# Nanobody variants against a DUF86 domain-containing protein from Bacillota

Target sequence: MVNKDVLRKKVQYIEANLEKLAYLKQLSSQEFIEDFRNIETAKHLLQVSIEAMLDISNHIIARNRWGTPDKSADSIRLLREKGYFSEAEEELFTKMIKFRNRVVDLYHDINEKEVYKILQENLQDFSRFLKSIAKNNFSNPQK

Starting nanobody, numbered sequentially along the chain: QVQLQESGGGLVQPGGSLRLSCAASGTNVSESAMGWYRQAPGKERELVASILTPRLSFYAESVEGRFTISRDNVKNTLYLQMNSLKPEDTAMYYCRDDIKESWGQGTQVTVSS

Predicted structure:
Amino acid sequence: MVNKDVLRKKVQYIEANLEKLAYLKQLSSQEFIEDFRNIETAKHLLQVSIEAMLDISNHIIARNRWGTPDKSADSIRLLREKGYFSEAEEELFTKMIKFRNRVVDLYHDINEKEVYKILQENLQDFSRFLKSIAKNNFSNPQK
Amino acid sequence: QVQLQESGGGLVQPGGSLRLSCAASGTNVSESAMGWYRQAPGKERELVASILTPRLSFYAESVEGRFTISRDNVKNTLYLQMNSLKPEDTAMYYCRDDIKESWGQGTQVTVSS
Repeated sequence: MVNKDVLRKKVQYIEANLEKLAYLKQLSSQEFIEDFRNIETAKHLLQVSIEAMLDISNHIIARNRWGTPDKSADSIRLLREKGYFSEAEEELFTKMIKFRNRVVDLYHDINEKEVYKILQENLQDFSRFLKSIAKNNFSNPQK
Repeated sequence: QVQLQESGGGLVQPGGSLRLSCAASGTNVSESAMGWYRQAPGKERELVASILTPRLSFYAESVEGRFTISRDNVKNTLYLQMNSLKPEDTAMYYCRDDIKESWGQGTQVTVSS
């Protein structure tokens, strides 16, 4: 059985991070690039938020006994197969995981303009993920 | 020991509105996942609306756009504003703390001409 309080707290963590990222989104491109603290903070918050998405996904998979994913993207595919996400959503979330892997493995190769573009265009992808988690795990009072 | 007390149900004509209240004690509505559920005669209990976090609420498709879930942290009370009511909304409505798995006693909503 999925632990709803654990999920709720992880959802809250991502939401708090999104509020901080939304503050950075409001900066102009010039303002964002001029201060290394904006770039470093954005990279960190994106990374830990994507890690929390994976933690949520793996918790759901483990508690439902749906297997043991070998790679992070396998968790997203499994949830799509179980009806949590559309194929289009799976593609979006997989790109987020690949970005997180680049941040972990290739930190210095992450371009400041790429990070700024993610802030402008992709923060709602987190919200899509969170809505699907809520719908599938909190809408059924008994199973 | 969680106690949930619903009120605000009643008889209303189609197109009308009602506001349900759920007064809570033994739990803090602002720190839990709270929801409204309903059960029509002969049917399974179903989710109507839920607040998971301050920024994340979810609604059943059948009520989206017509119902609004909210809470008042000072009064420790959960609300359901029900607008544009239809006969198919007729049911017993229950408040629930989804984390502590506690139910209220229910309040009846009847929508008929």

All structures and changes in binding reported here are predictions, not measurements.

## 1. L52I

Binder L52, in CDR2, packs against target R8, V11, A134 and F138 and makes a backbone hydrogen bond to R8. Grafting L52I onto the starting design greatly improves its predicted grip on the target.

I52 keeps the packing against R8, A134 and F138 but gains no new partner, so the contacts do not explain the gain. Its earlier branch point may suit this largely nonpolar patch. This variant becomes the template.

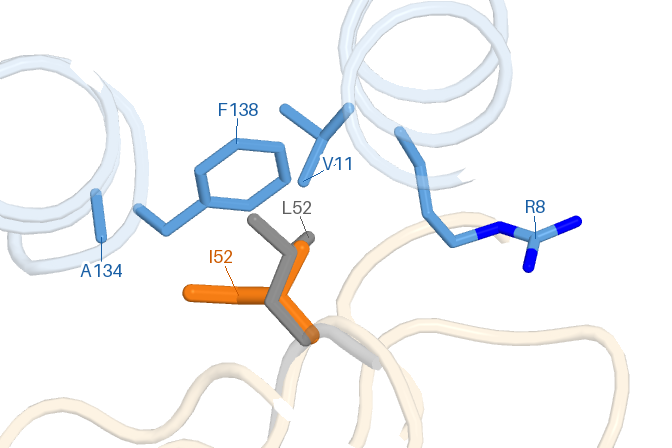
L52I with target R8, V11, A134 and F138; in close-ups the old side chain is gray, the new one orange and target residues blue. Throughout, dashed lines are the polar contacts of just the one model drawn; the discussion ignores those that don't recur across predictions.

## 2. S32Y

Binder S32, in CDR1, only grazes target R8. According to the structural model, S32Y sharply decreases binding.

The variant has no reliable pose from which to read contacts. A large ring may be hard to accommodate here. S32 stays.

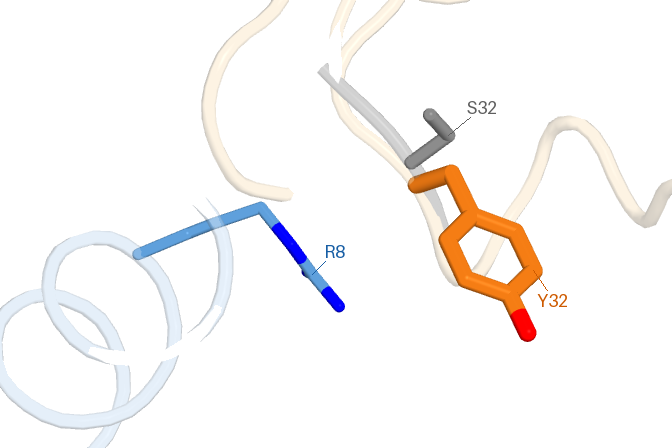
S32Y beside target R8.

## 3. F58L

Binder F58, in CDR2, rests on target K135 and S139. What is modeled here is F58L, and it appears to enhance binding.

L58 keeps K135 and exchanges S139 for A134 and F138. The smaller side chain probably settles better against the nonpolar patch that I52 also uses. F58L joins the template.

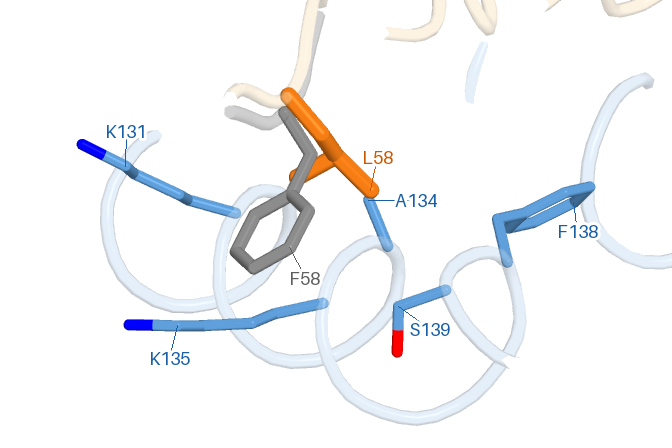
F58L with target K131, A134, K135, F138 and S139.

## 4. S57T

Binder S57, in CDR2, has no consistent contact with the target. With S57T, the binder is predicted to bind about as tightly.

T57 makes a backbone hydrogen bond to target K131, but its added methyl group apparently finds nothing useful to cover. The template keeps S57.

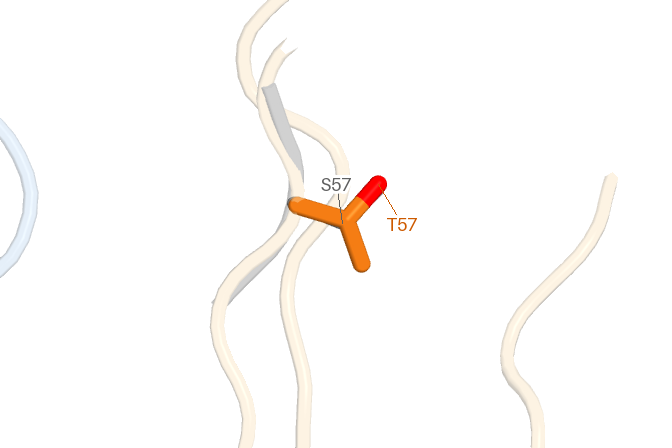
S57T, with no target residue close enough to be drawn.

## 5. I52K

In the current template, binder I52 packs against target F138 and makes a backbone hydrogen bond to R8. The predicted outcome of I52K for engagement of the target is a large loss.

No trustworthy pose emerges. Lysine would put a positive charge on a nonpolar patch and near target R8, both plausibly costly. I52 stays.

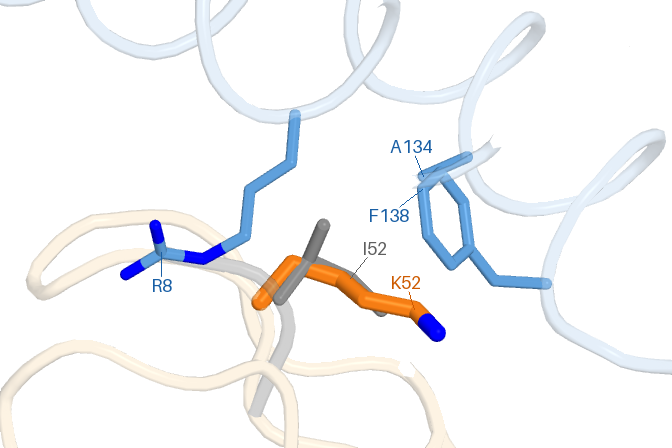
I52K, laid onto the earlier design's pose, with target R8, A134 and F138.

## 6. I99G

Binder I99, in CDR3, lies against target K4 and D5. Grafting I99G onto the template loosens its modeled grip.

G99 merely brushes D5. Elsewhere, binder I52 picks up target A134, while binder S32 loses a backbone hydrogen bond to R8. Removing the side chain probably sacrifices useful packing and may make the loop more flexible. I99 stays.

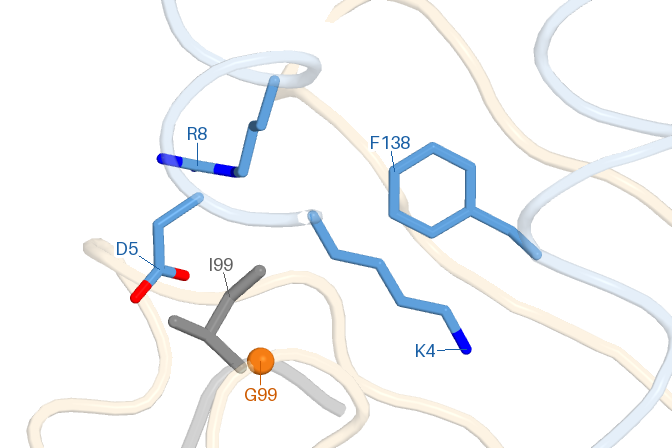
I99G with target K4, D5, R8 and F138.

## 7. L56Y

Binder L56, in CDR2, packs against target L130 and A134. According to the model, L56Y decreases binding.

Y56 keeps A134 but trades L130 for K131, and binder P54 gains contact with target Q12. A flat ring may fit this helical surface less well than leucine does. The change is dropped.

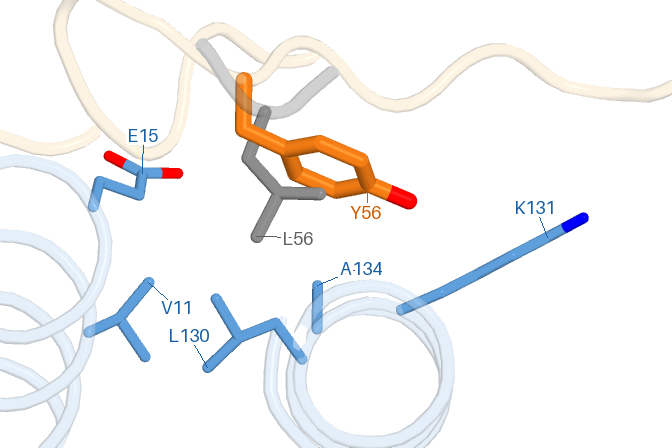
L56Y with target V11, E15, L130, K131 and A134.

## 8. T53L

Binder T53, in CDR2, sits against target V11, Q12 and E15 and hydrogen-bonds to E15. The modeled change is T53L, and it appears to impair binding.

L53 keeps the packing and adds R8, but has no hydroxyl to offer E15. Binder Y37 and S50 gain contacts with target S139, and I52 with A134. Meanwhile, binder S30 loses its backbone bond to R8, A33 loses F138 and L56 loses A134. The missing bond to E15 is a likely cost, though these shifts may contribute. T53 stays.

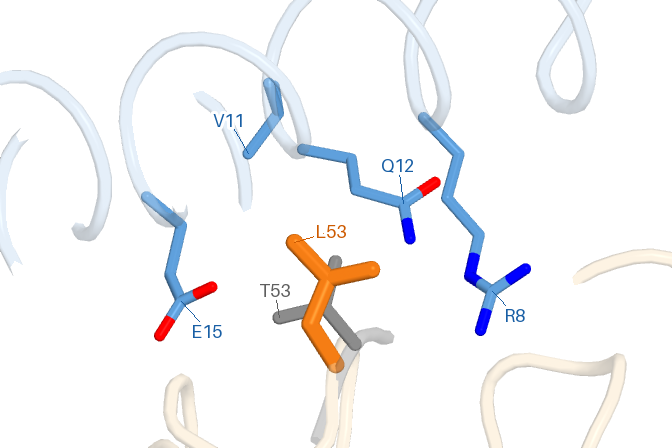
T53L with target R8, V11, Q12 and E15.

## 9. D98Q

Binder D98, in CDR3, makes only glancing contact with target K4 and F138. With D98Q, the binder is predicted to bind more tightly.

Q98 hydrogen-bonds to the backbone of F138. Binder Y37 and R96 also gain hydrogen bonds, to the backbone of target S139 and N140 respectively, and I52 packs against A134. Glutamine is longer than aspartate and can donate a hydrogen bond, which may help secure this target loop. D98Q enters the template.

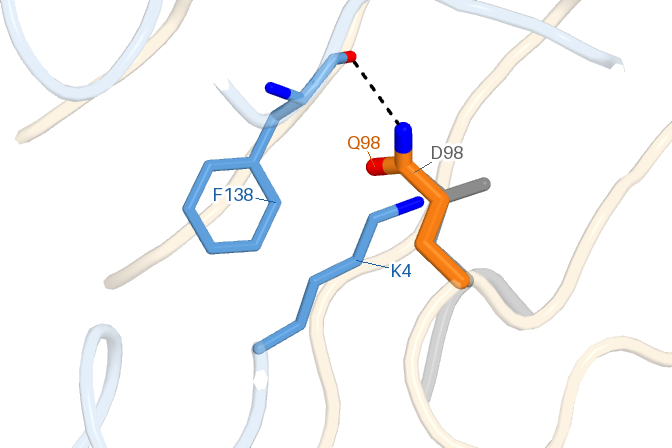
D98Q with target K4 and F138.

## 10. S32Y

S32Y returns on a template that now carries L58 and Q98, with binder S32 still just skimming target R8. The predicted outcome for engagement of the target is a loss, milder than in variant 2.

Y32 only grazes D5 and R8, so the ring seems to add bulk without useful packing. S32 stays.

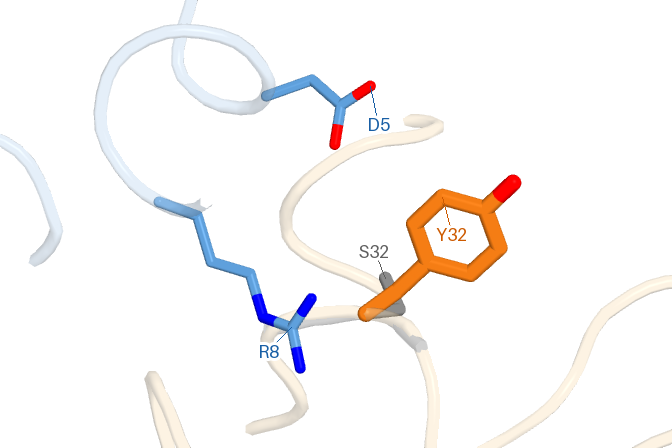
S32Y with target D5 and R8.

## 11. L56F

Binder L56 now rests on target L130, K131 and A134. Grafting L56F onto the template loosens its predicted grip.

F56 keeps these partners and also reaches V11 and E15, so a wider reach is not enough. Since tyrosine also does worse, the aromatic shape is a likelier problem than tyrosine's hydroxyl. L56 stays.

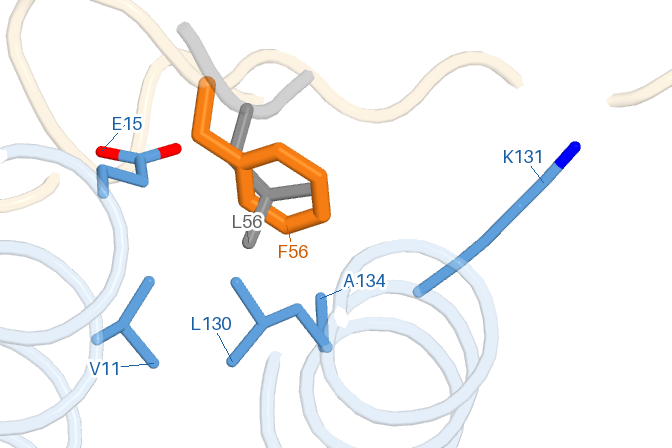
L56F with target V11, E15, L130, K131 and A134.

## 12. I99W

Binder I99 packs against target K4 and D5. According to the structural model, I99W greatly decreases binding.

W99 contacts K4, L7, R8, V11 and F138, and the pose shifts. Binder Y37 moves its hydrogen bond from the backbone of S139 to that of F138, L47 meets F138, and R55 gains a salt bridge with E15. However, I52 loses F138 and T53 loses V11. The large ring seems to make room by displacing CDR2 from its packing. The change is dropped.

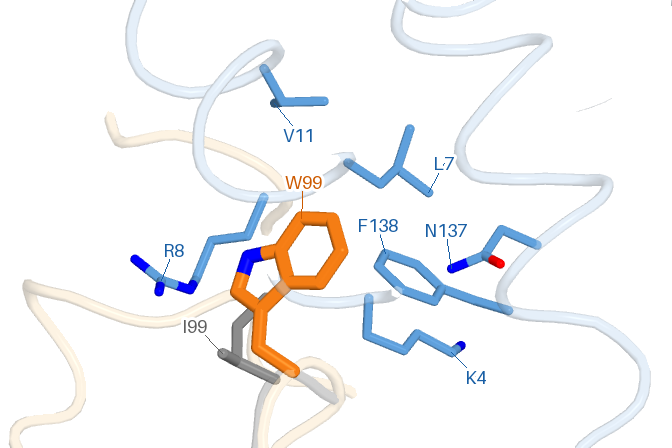
I99W, with the old binder laid onto the new pose, among target K4, L7, R8, V11, N137 and F138.

## 13. I99L

The template again has binder I99 against target K4 and D5. What is modeled this time is I99L, and it appears to leave binding essentially unaffected.

L99 keeps both partners, and binder Y37 gains packing against target S139. Taken with glycine and tryptophan, this suggests that size matters more here than the branch point. The template keeps I99.

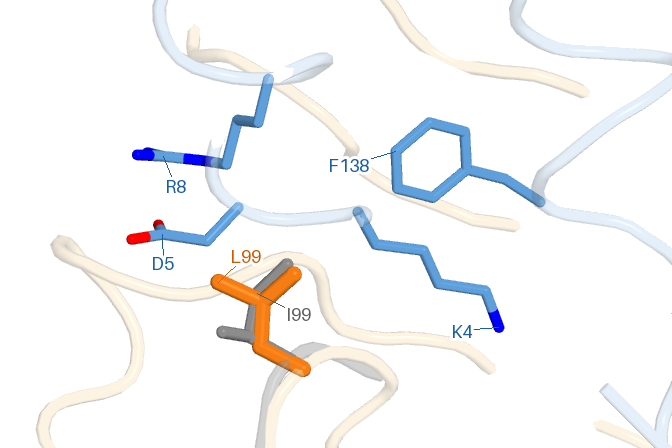
I99L with target K4, D5, R8 and F138.

## 14. S57H

Binder S57 lies in faint contact with target K131. With S57H, the binder appears in the model to bind about as tightly.

Like threonine, H57 makes a backbone hydrogen bond to K131. The side chain probably contributes little to the interface. S57 stays.

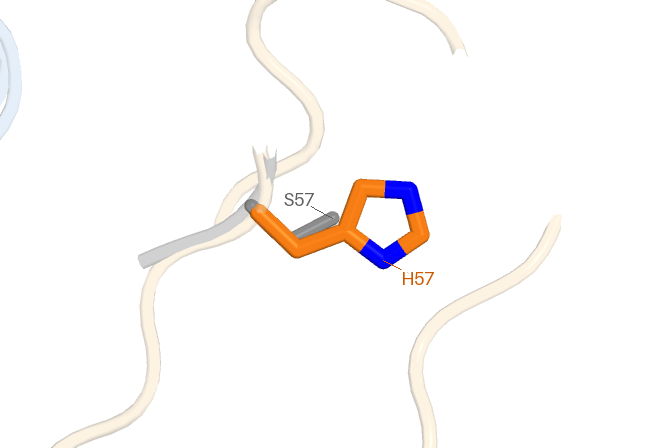
S57H, with no target residue near enough to be drawn.

## 15. A33I

Binder A33, in CDR1, packs against target F138. The computed outcome of A33I for engagement of the target is a loss.

I33 reaches R8 as well as F138, and binder Q98 gains a hydrogen bond to K4 and packing against F138. But Y37 loses its bond to the S139 backbone, I52 loses A134 and I99 loses K4. The extra bulk probably unsettles the surrounding contacts. A33 stays.

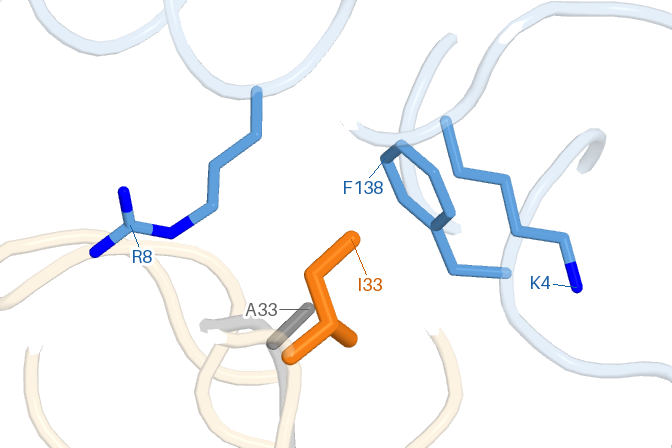
A33I with target K4, R8 and F138.

## 16. S32T

Binder S32 has only marginal contact with target R8. Grafting S32T onto the template leaves its predicted grip about the same.

T32 makes a backbone hydrogen bond to R8. The position seems to tolerate an extra methyl group, though not a tyrosine ring. The template keeps S32.

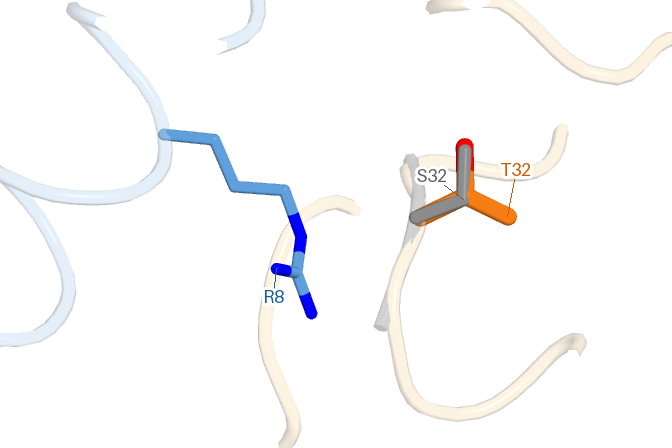
S32T beside target R8.

## The final design

The best design is variant 9, which carries L52I, F58L and D98Q. It has a confidently modeled interface and is predicted to bind far better than the start.

Final sequence: QVQLQESGGGLVQPGGSLRLSCAASGTNVSESAMGWYRQAPGKERELVASIITPRLSLYAESVEGRFTISRDNVKNTLYLQMNSLKPEDTAMYYCRDQIKESWGQGTQVTVSS

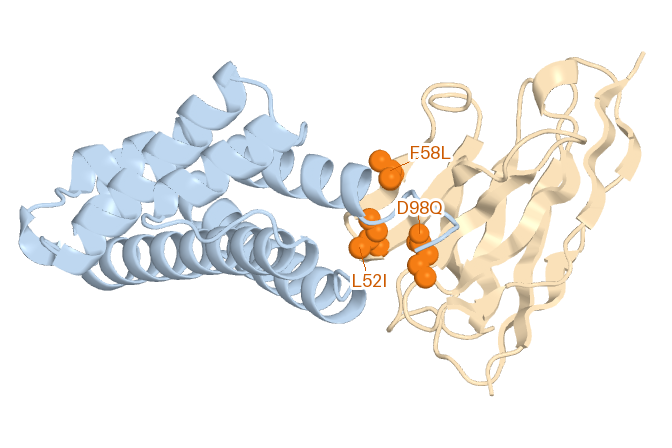
The final complex, target pale blue and binder pale orange, with the side chains that differ from the start as orange spheres.

## What this target wants from a binder

The predictions favor medium-sized aliphatic side chains on the target patch around L130, A134 and F138. Binder position 52 does best with isoleucine, and positions 56 and 58 prefer leucine to the rings tried. Position 33 does better with alanine than isoleucine against F138. Position 99, against target K4 and D5, takes isoleucine or leucine.

Around this patch, the models favor matched polar partners. Binder T53 hydrogen-bonds to target E15, and Q98 to the backbone of F138, with Y37 and R96 bonding to the backbone of S139 and N140. Binder R55 forms a salt bridge with E19, E31 makes a backbone hydrogen bond to R8, and framework residues Y37, R45, L47 and W103 cover S139 and P141. Of these polar and framework positions, only 53 and 98 are varied, so the value of the others is untested.

Binder position 57 accepts serine, threonine or histidine, and position 32 serine or threonine. The predictions argue against lysine at 52, leucine at 53, glycine at 99, and the aromatic residues tried at 32, 56 and 99. They favor a close fit that preserves neighboring contacts over a larger side chain that simply reaches more of the target.